User: How can a binder cover a surface with acidic groups on one side, arginines on the other and a few greasy side chains between? The target is a MarR family transcriptional regulator from Methylobacterium.

Target sequence: MKPLSTASEPLAVHGGADEPSPALRLATFMPYRLNVLATVISEGLAQLYAERFLLDIPGWRVLATIGEFGEITAKSIGQHAHMNKVKVSRAVADLEARGWIERQQNPDDMRESFLTLTVEGQRNYREIVPLAHSYEARLRANLNEQEQQIFDLVIDKILASVSARETHEK

Starting binder, an 80-residue minibinder: METREERRRRRLRRILEELYEEFKRKMAENKSKEDLKKIYKEYLADFYWYLKRDGRDPSVQDLFQDFAELLAELKKRIDQ

Predicted complex (target, then binder):
Amino acid sequence: MKPLSTASEPLAVHGGADEPSPALRLATFMPYRLNVLATVISEGLAQLYAERFLLDIPGWRVLATIGEFGEITAKSIGQHAHMNKVKVSRAVADLEARGWIERQQNPDDMRESFLTLTVEGQRNYREIVPLAHSYEARLRANLNEQEQQIFDLVIDKILASVSARETHEK
Amino acid sequence: METREERRRRRLRRILEELYEEFKRKMAENKSKEDLKKIYKEYLADFYWYLKRDGRDPSVQDLFQDFAELLAELKKRIDQ
């Protein structure tokens, strides 16, 4: 340990041995920033549907996935929405209890059920979709056209890079 | 054996039949022009939701036709 008698030599200018690892600055750490951004965006969107539809963020994600795919298993919902099994199970149970989705047994695999929207479920989904589109439009209005195109491109590049490492080959 | 497609068709037919009967009941129960306009808007949206997804399925064309005729009848009542 060196005494402070050499105060004119800050540790940051020496790239030599015994340097500590650079401090992690969360404000510029991309994984942290992306998590904060996604959380804030998801919470902002939920402000538009949560009270009116008594629906939380996992409930909306499950509902929207079923609405997009029409007929889907809970396993596939978890894969598409990147949700763990417990959260999917709870959201499915809630949507079922409301009468917004229904199950149909998969005759080819009795361990699975297909989930579909009921009449009431599709009616509620149709009401939320325009709110979701309006919210996205407000976010994008803060960006010019070039920024929007670059943003979409960068998101796709990063996602493909991360997903390729976890994808099984053929 | 019943395929996934056949099961989907049977479910779709059940849904459209129930929706058609609900629609008929609501038309009979409501007499104000304002209420009938709200009913028309709602069932027109239901009709297009299923038509967009399943409108080419020949096994339910009769139900889509029946539904369209009810919508047309309600439209005439509203316009009178």

Reply: It has to pair opposite charges while burying some nonpolar surface. At the start, arginines on the binder's first helix meet target E71 and E102, while binder E22, E42 and D46 face target R123. The structures and binding effects here are all computed predictions, not measurements.

User: A45Y+W49T+R53H: good idea or bad idea for binding?

Reply: Bad idea; predicted binding drops steeply, and no reliable pose emerges. In the binder's second helix, W49 lies against target L117, Q122, Y125 and R126, R53 hydrogen-bonds to the target's G67 backbone, and A45 grazes target R126. Threonine probably cannot replace the broad indole ring, though any of the swaps could contribute.

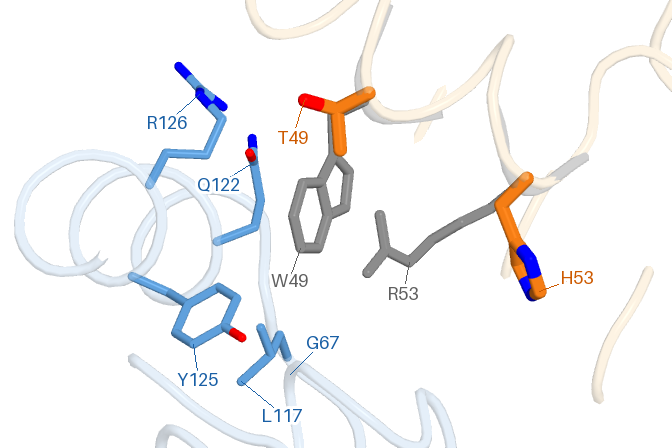
W49T and R53H overlaid on the starting pose near target G67, L117, Q122, Y125 and R126, with old side chains gray, new ones orange and target residues blue. These views use one predicted model apiece and draw its polar contacts as dashes; the discussion ignores those that don't recur across predictions.

User: Does R4K+Y43Q bring about stronger binding than the incumbent, the best design so far?

Reply: No, predicted binding weakens greatly. Binder R4 forms a salt bridge with target E71 and rests on F114, whereas lysine only brushes E71. Glutamine at binder position 43 loses tyrosine's light touch on target R123. Keeping the charge may not replace arginine's flat guanidinium group, but the two swaps cannot be separated.

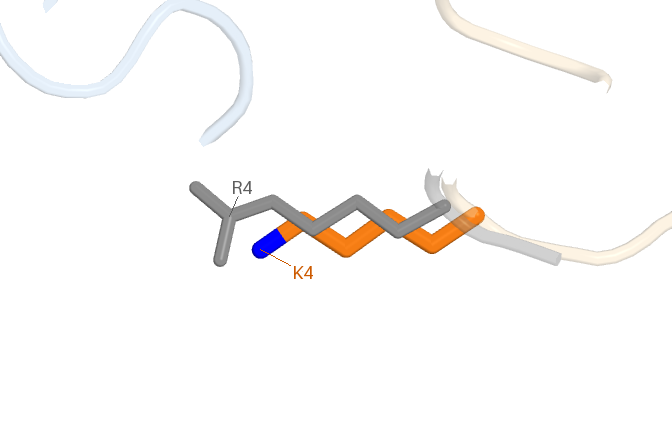
R4K, with the old binder overlaid on the new pose and no target residue near enough to draw.

User: Tell me what R77M does to affinity for the target.

Reply: Leaves it about unchanged in the prediction. This position, in the binder's third helix, makes no lasting target contact with either side chain. The starting design remains the incumbent.

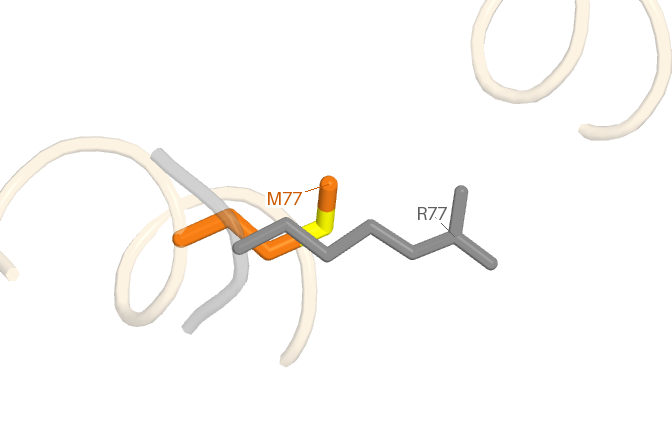
R77M, with no target residue within drawing range.

User: Explain how R7E+R14E+L19M changes binding.

Reply: It badly erodes predicted binding, leaving no dependable pose. In the binder's first helix, R7 pairs with target E71 and hydrogen-bonds to Q104, R14 pairs with target E102, and L19 leans on target V119. The new glutamates would face the target's own glutamates, so repulsion is a likely cause.

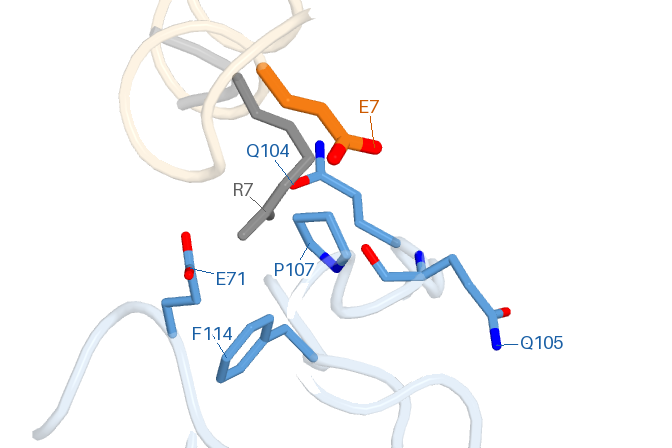
R7E overlaid on the starting pose near target E71, Q104 and F114.

User: Any binding benefit from F23L?

Reply: Yes, a predicted benefit, and this variant becomes the incumbent. Neither side chain at this first-helix position steadily touches the target, so contacts don't explain the gain. Leucine might alter how the binder's helices settle together.

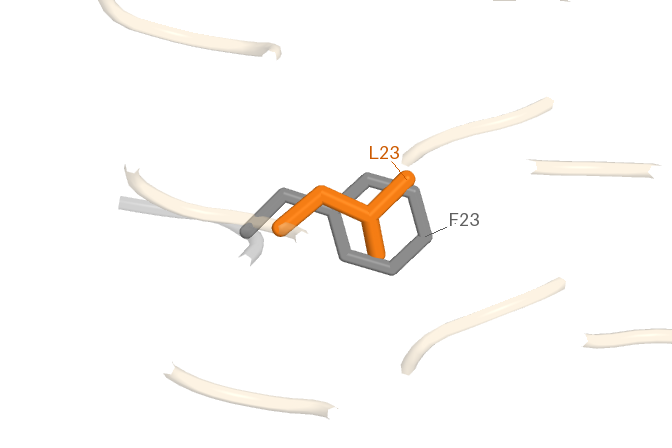
F23L, with no target residue close enough to show.

User: Is the Y50I variant predicted to be the better binder here?

Reply: No, predicted much worse. Binder Y50, in the second helix, sits against target Q122, which isoleucine hardly reaches. Farther off, binder R4 loses its E71 salt bridge and F114 contact on the target. With only one swap involved, tyrosine matters, perhaps because its long, flat ring helps seat the binder.

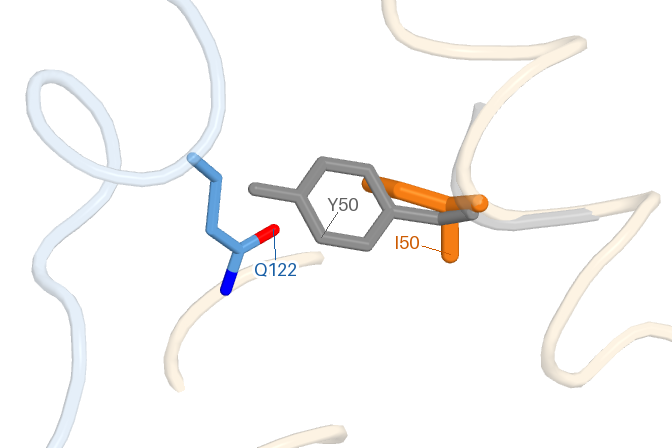
Y50I beside target Q122, with the old binder overlaid on the new pose.

User: A45G+F47Y: good idea or bad idea?

Reply: Neither, really. Predicted binding holds steady, and the incumbent stays. In the binder's second helix, glycine skims target R126 just as alanine does, and neither ring at position 47 engages the target. Binder W49 picks up a contact with target G67, to no evident advantage.

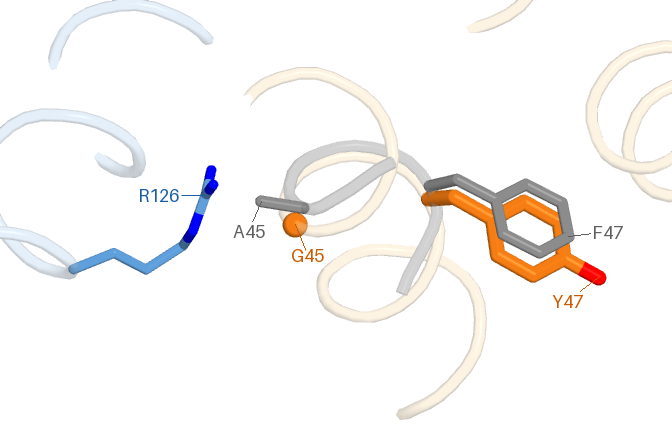
A45G and F47Y, with target R126.

User: Does R8K+I15Q+A45G bring about stronger binding?

Reply: No, predicted binding weakens. Binder I15 only grazes target V119, while glutamine presses against it and hydrogen-bonds to the target's L117 backbone. Binder G45 gains a backbone hydrogen bond to target R126, and position 8 stays out of contact. However, binder D46 and W49 lose their hold on target Q122, and R4 leaves target F114. Those losses may outweigh the new bonds.

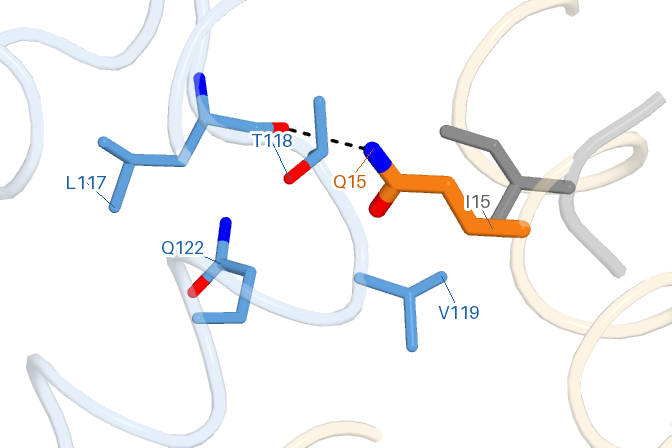
I15Q among target L117, T118, V119 and Q122.

User: Tell me what I15Q+Y48D+R56D does to affinity.

Reply: Raises it in the prediction, and these swaps join F23L in the incumbent. Binder Q15 again reaches the target's L117 backbone and V119. Binder R11 gains a salt bridge to target E71, and E18 meets V119. The previous variant shows these contacts too, so they cannot alone explain the gain. Binder positions 48, in the second helix, and 56, in a loop, make no steady target contact; the aspartates might help through overall charge.

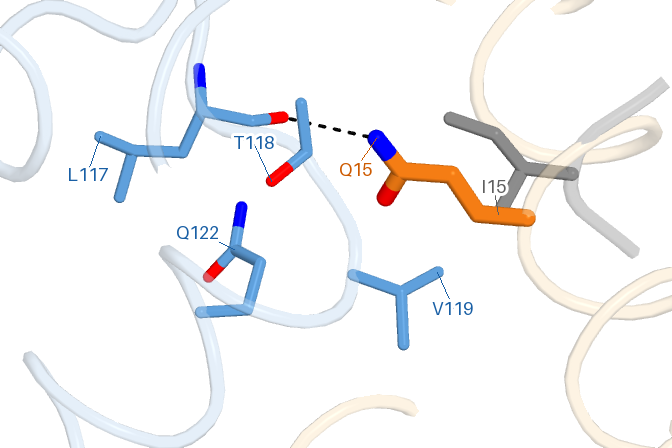
I15Q with target L117, T118, V119 and Q122 around it.

User: How does D46L+R53E change binding?

Reply: It erodes predicted binding severely, with no trustworthy pose. Binder D46 bridges target R123 and R126, and binder R53 now hydrogen-bonds to target Q122. Leucine offers those arginines no countercharge, a plausible cause, although reversing the charge at 53 may also hurt.

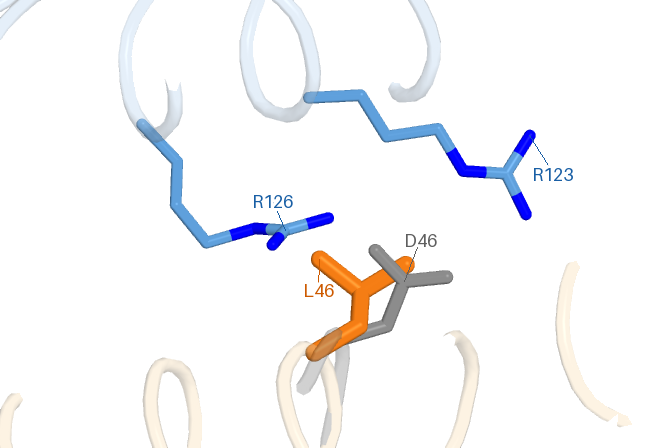
D46L overlaid on the incumbent's pose beside target R123 and R126.

User: Any binding benefit from R14K+D46H?

Reply: None. It's a major predicted liability, and the pose is again uncertain. Lysine keeps the charge that binder R14 presents to target E102, but histidine removes the acid facing target R123 and R126. Both variants lacking D46 fare badly, which suggests the carboxylate matters, though neither isolates it.

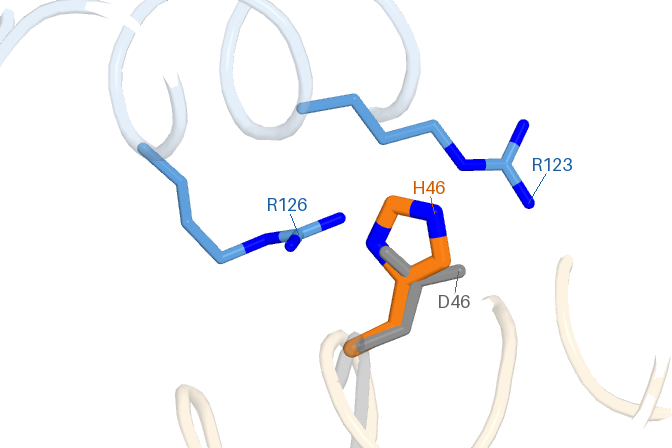
D46H overlaid on the incumbent's pose next to target R123 and R126.

User: Is R7N+E18M+E22Q predicted to be the better binder?

Reply: No, predicted far worse, without a credible pose. Binder R7 pairs with target E71 and lies along Q104 and F114, E18 touches target V119, and E22 pairs with target R123. Neutral amides at 7 and 22 give up salt bridges at both ends of the first helix, which could explain the drop.

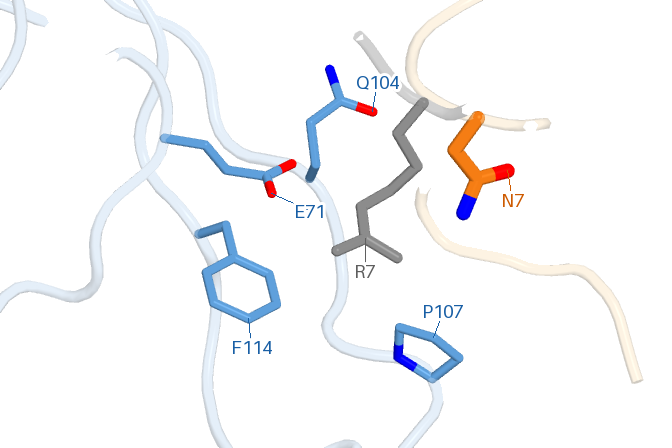
R7N near target E71, Q104, P107 and F114.

User: E22N+Y43F: good idea or bad idea?

Reply: Bad idea; predicted binding drops. Both binder positions serve target R123. Asparagine, shorter and neutral, loses E22's salt bridge, while phenylalanine lacks the hydroxyl for the hydrogen bond that Y43 makes in the incumbent. Either loss could be responsible.

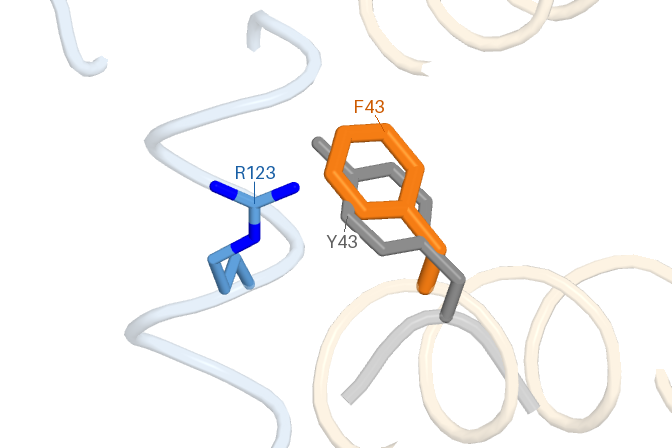
Y43F beside target R123.

User: Does R4A+E42V bring about stronger binding?

Reply: No, predicted binding weakens sharply. Binder R4 now hydrogen-bonds to the target backbone at F69 and E71, which alanine's side chain cannot do. Binder E42 lightly touches target R123 and R126; valine keeps only the R126 touch, and binder Y43 loses its bond to R123. R4 has more to lose, making it the likelier cause.

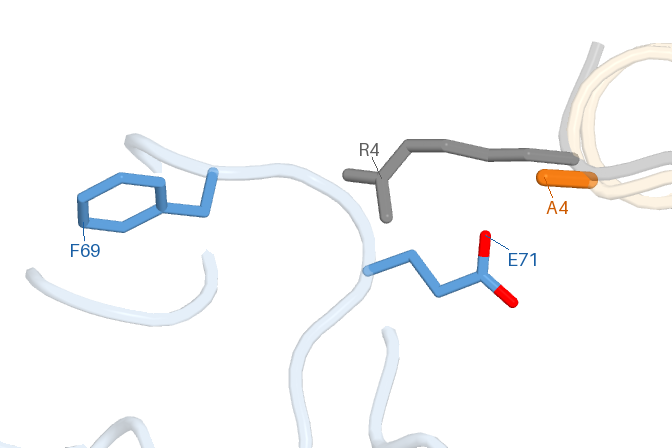
R4A near target F69 and E71.

User: Tell me what L19I+Y43H does to affinity.

Reply: Raises it, by prediction, giving a new incumbent. Binder I19 nestles against target V119 as leucine does, and H43 only skims target R123, without tyrosine's hydrogen bond. These contacts don't account for the gain or show which swap supplies it. That hydrogen bond appears dispensable, however, which shifts suspicion toward E22N in the E22N+Y43F variant.

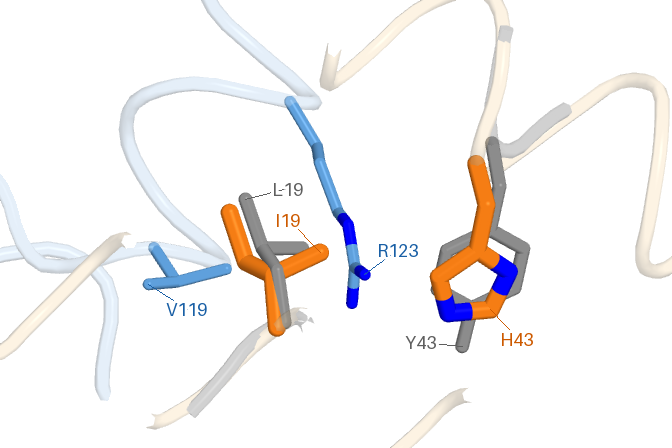
L19I and Y43H with target V119 and R123.

User: Which design is best overall, and what does this target want?

Reply: The best carries I15Q+L19I+F23L+Y43H+Y48D+R56D. It is predicted to bind far better than the start, with a confidently modelled interface.

Final sequence: METREERRRRRLRRQLEEIYEELKRKMAENKSKEDLKKIYKEHLADFDWYLKRDGDDPSVQDLFQDFAELLAELKKRIDQ

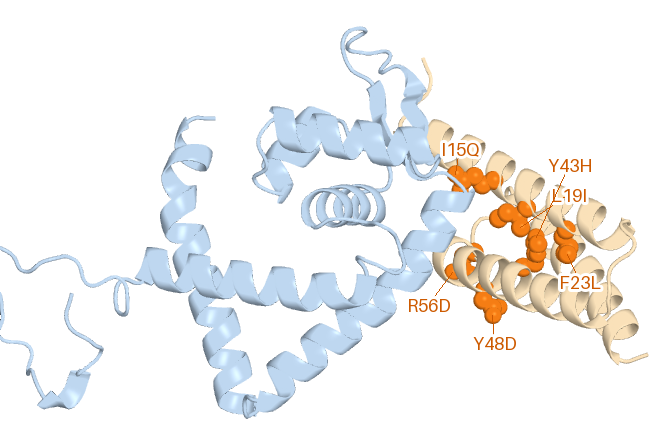
The whole final complex, with the target pale blue, the binder pale orange and side chains changed from the start shown as orange spheres.

The predictions favor a binder with two oppositely charged patches. Arginines at binder positions 4, 7 and 11 gather around target E71, with R14 pairing with E102. Acids at binder positions 22, 42 and 46 meet target R123, and D46 also reaches R126. Between the patches, binder Q15 supplies an amide for the target's L117 backbone and joins E18 and the aliphatic I19 against V119.

On the second helix, the predictions favor large aromatics: binder W49 against target Y125 and R126, and tyrosine at 50, with W49 and R53 hydrogen-bonding to target Q122. They also favor leucine at 23, away from the interface.

They argue against neutralizing or reversing the paired charges, trading the interface arginines for lysine, or shrinking W49 or Y50. Of these warnings, only the one for Y50 rests on a lone swap; the others are inferred from combinations.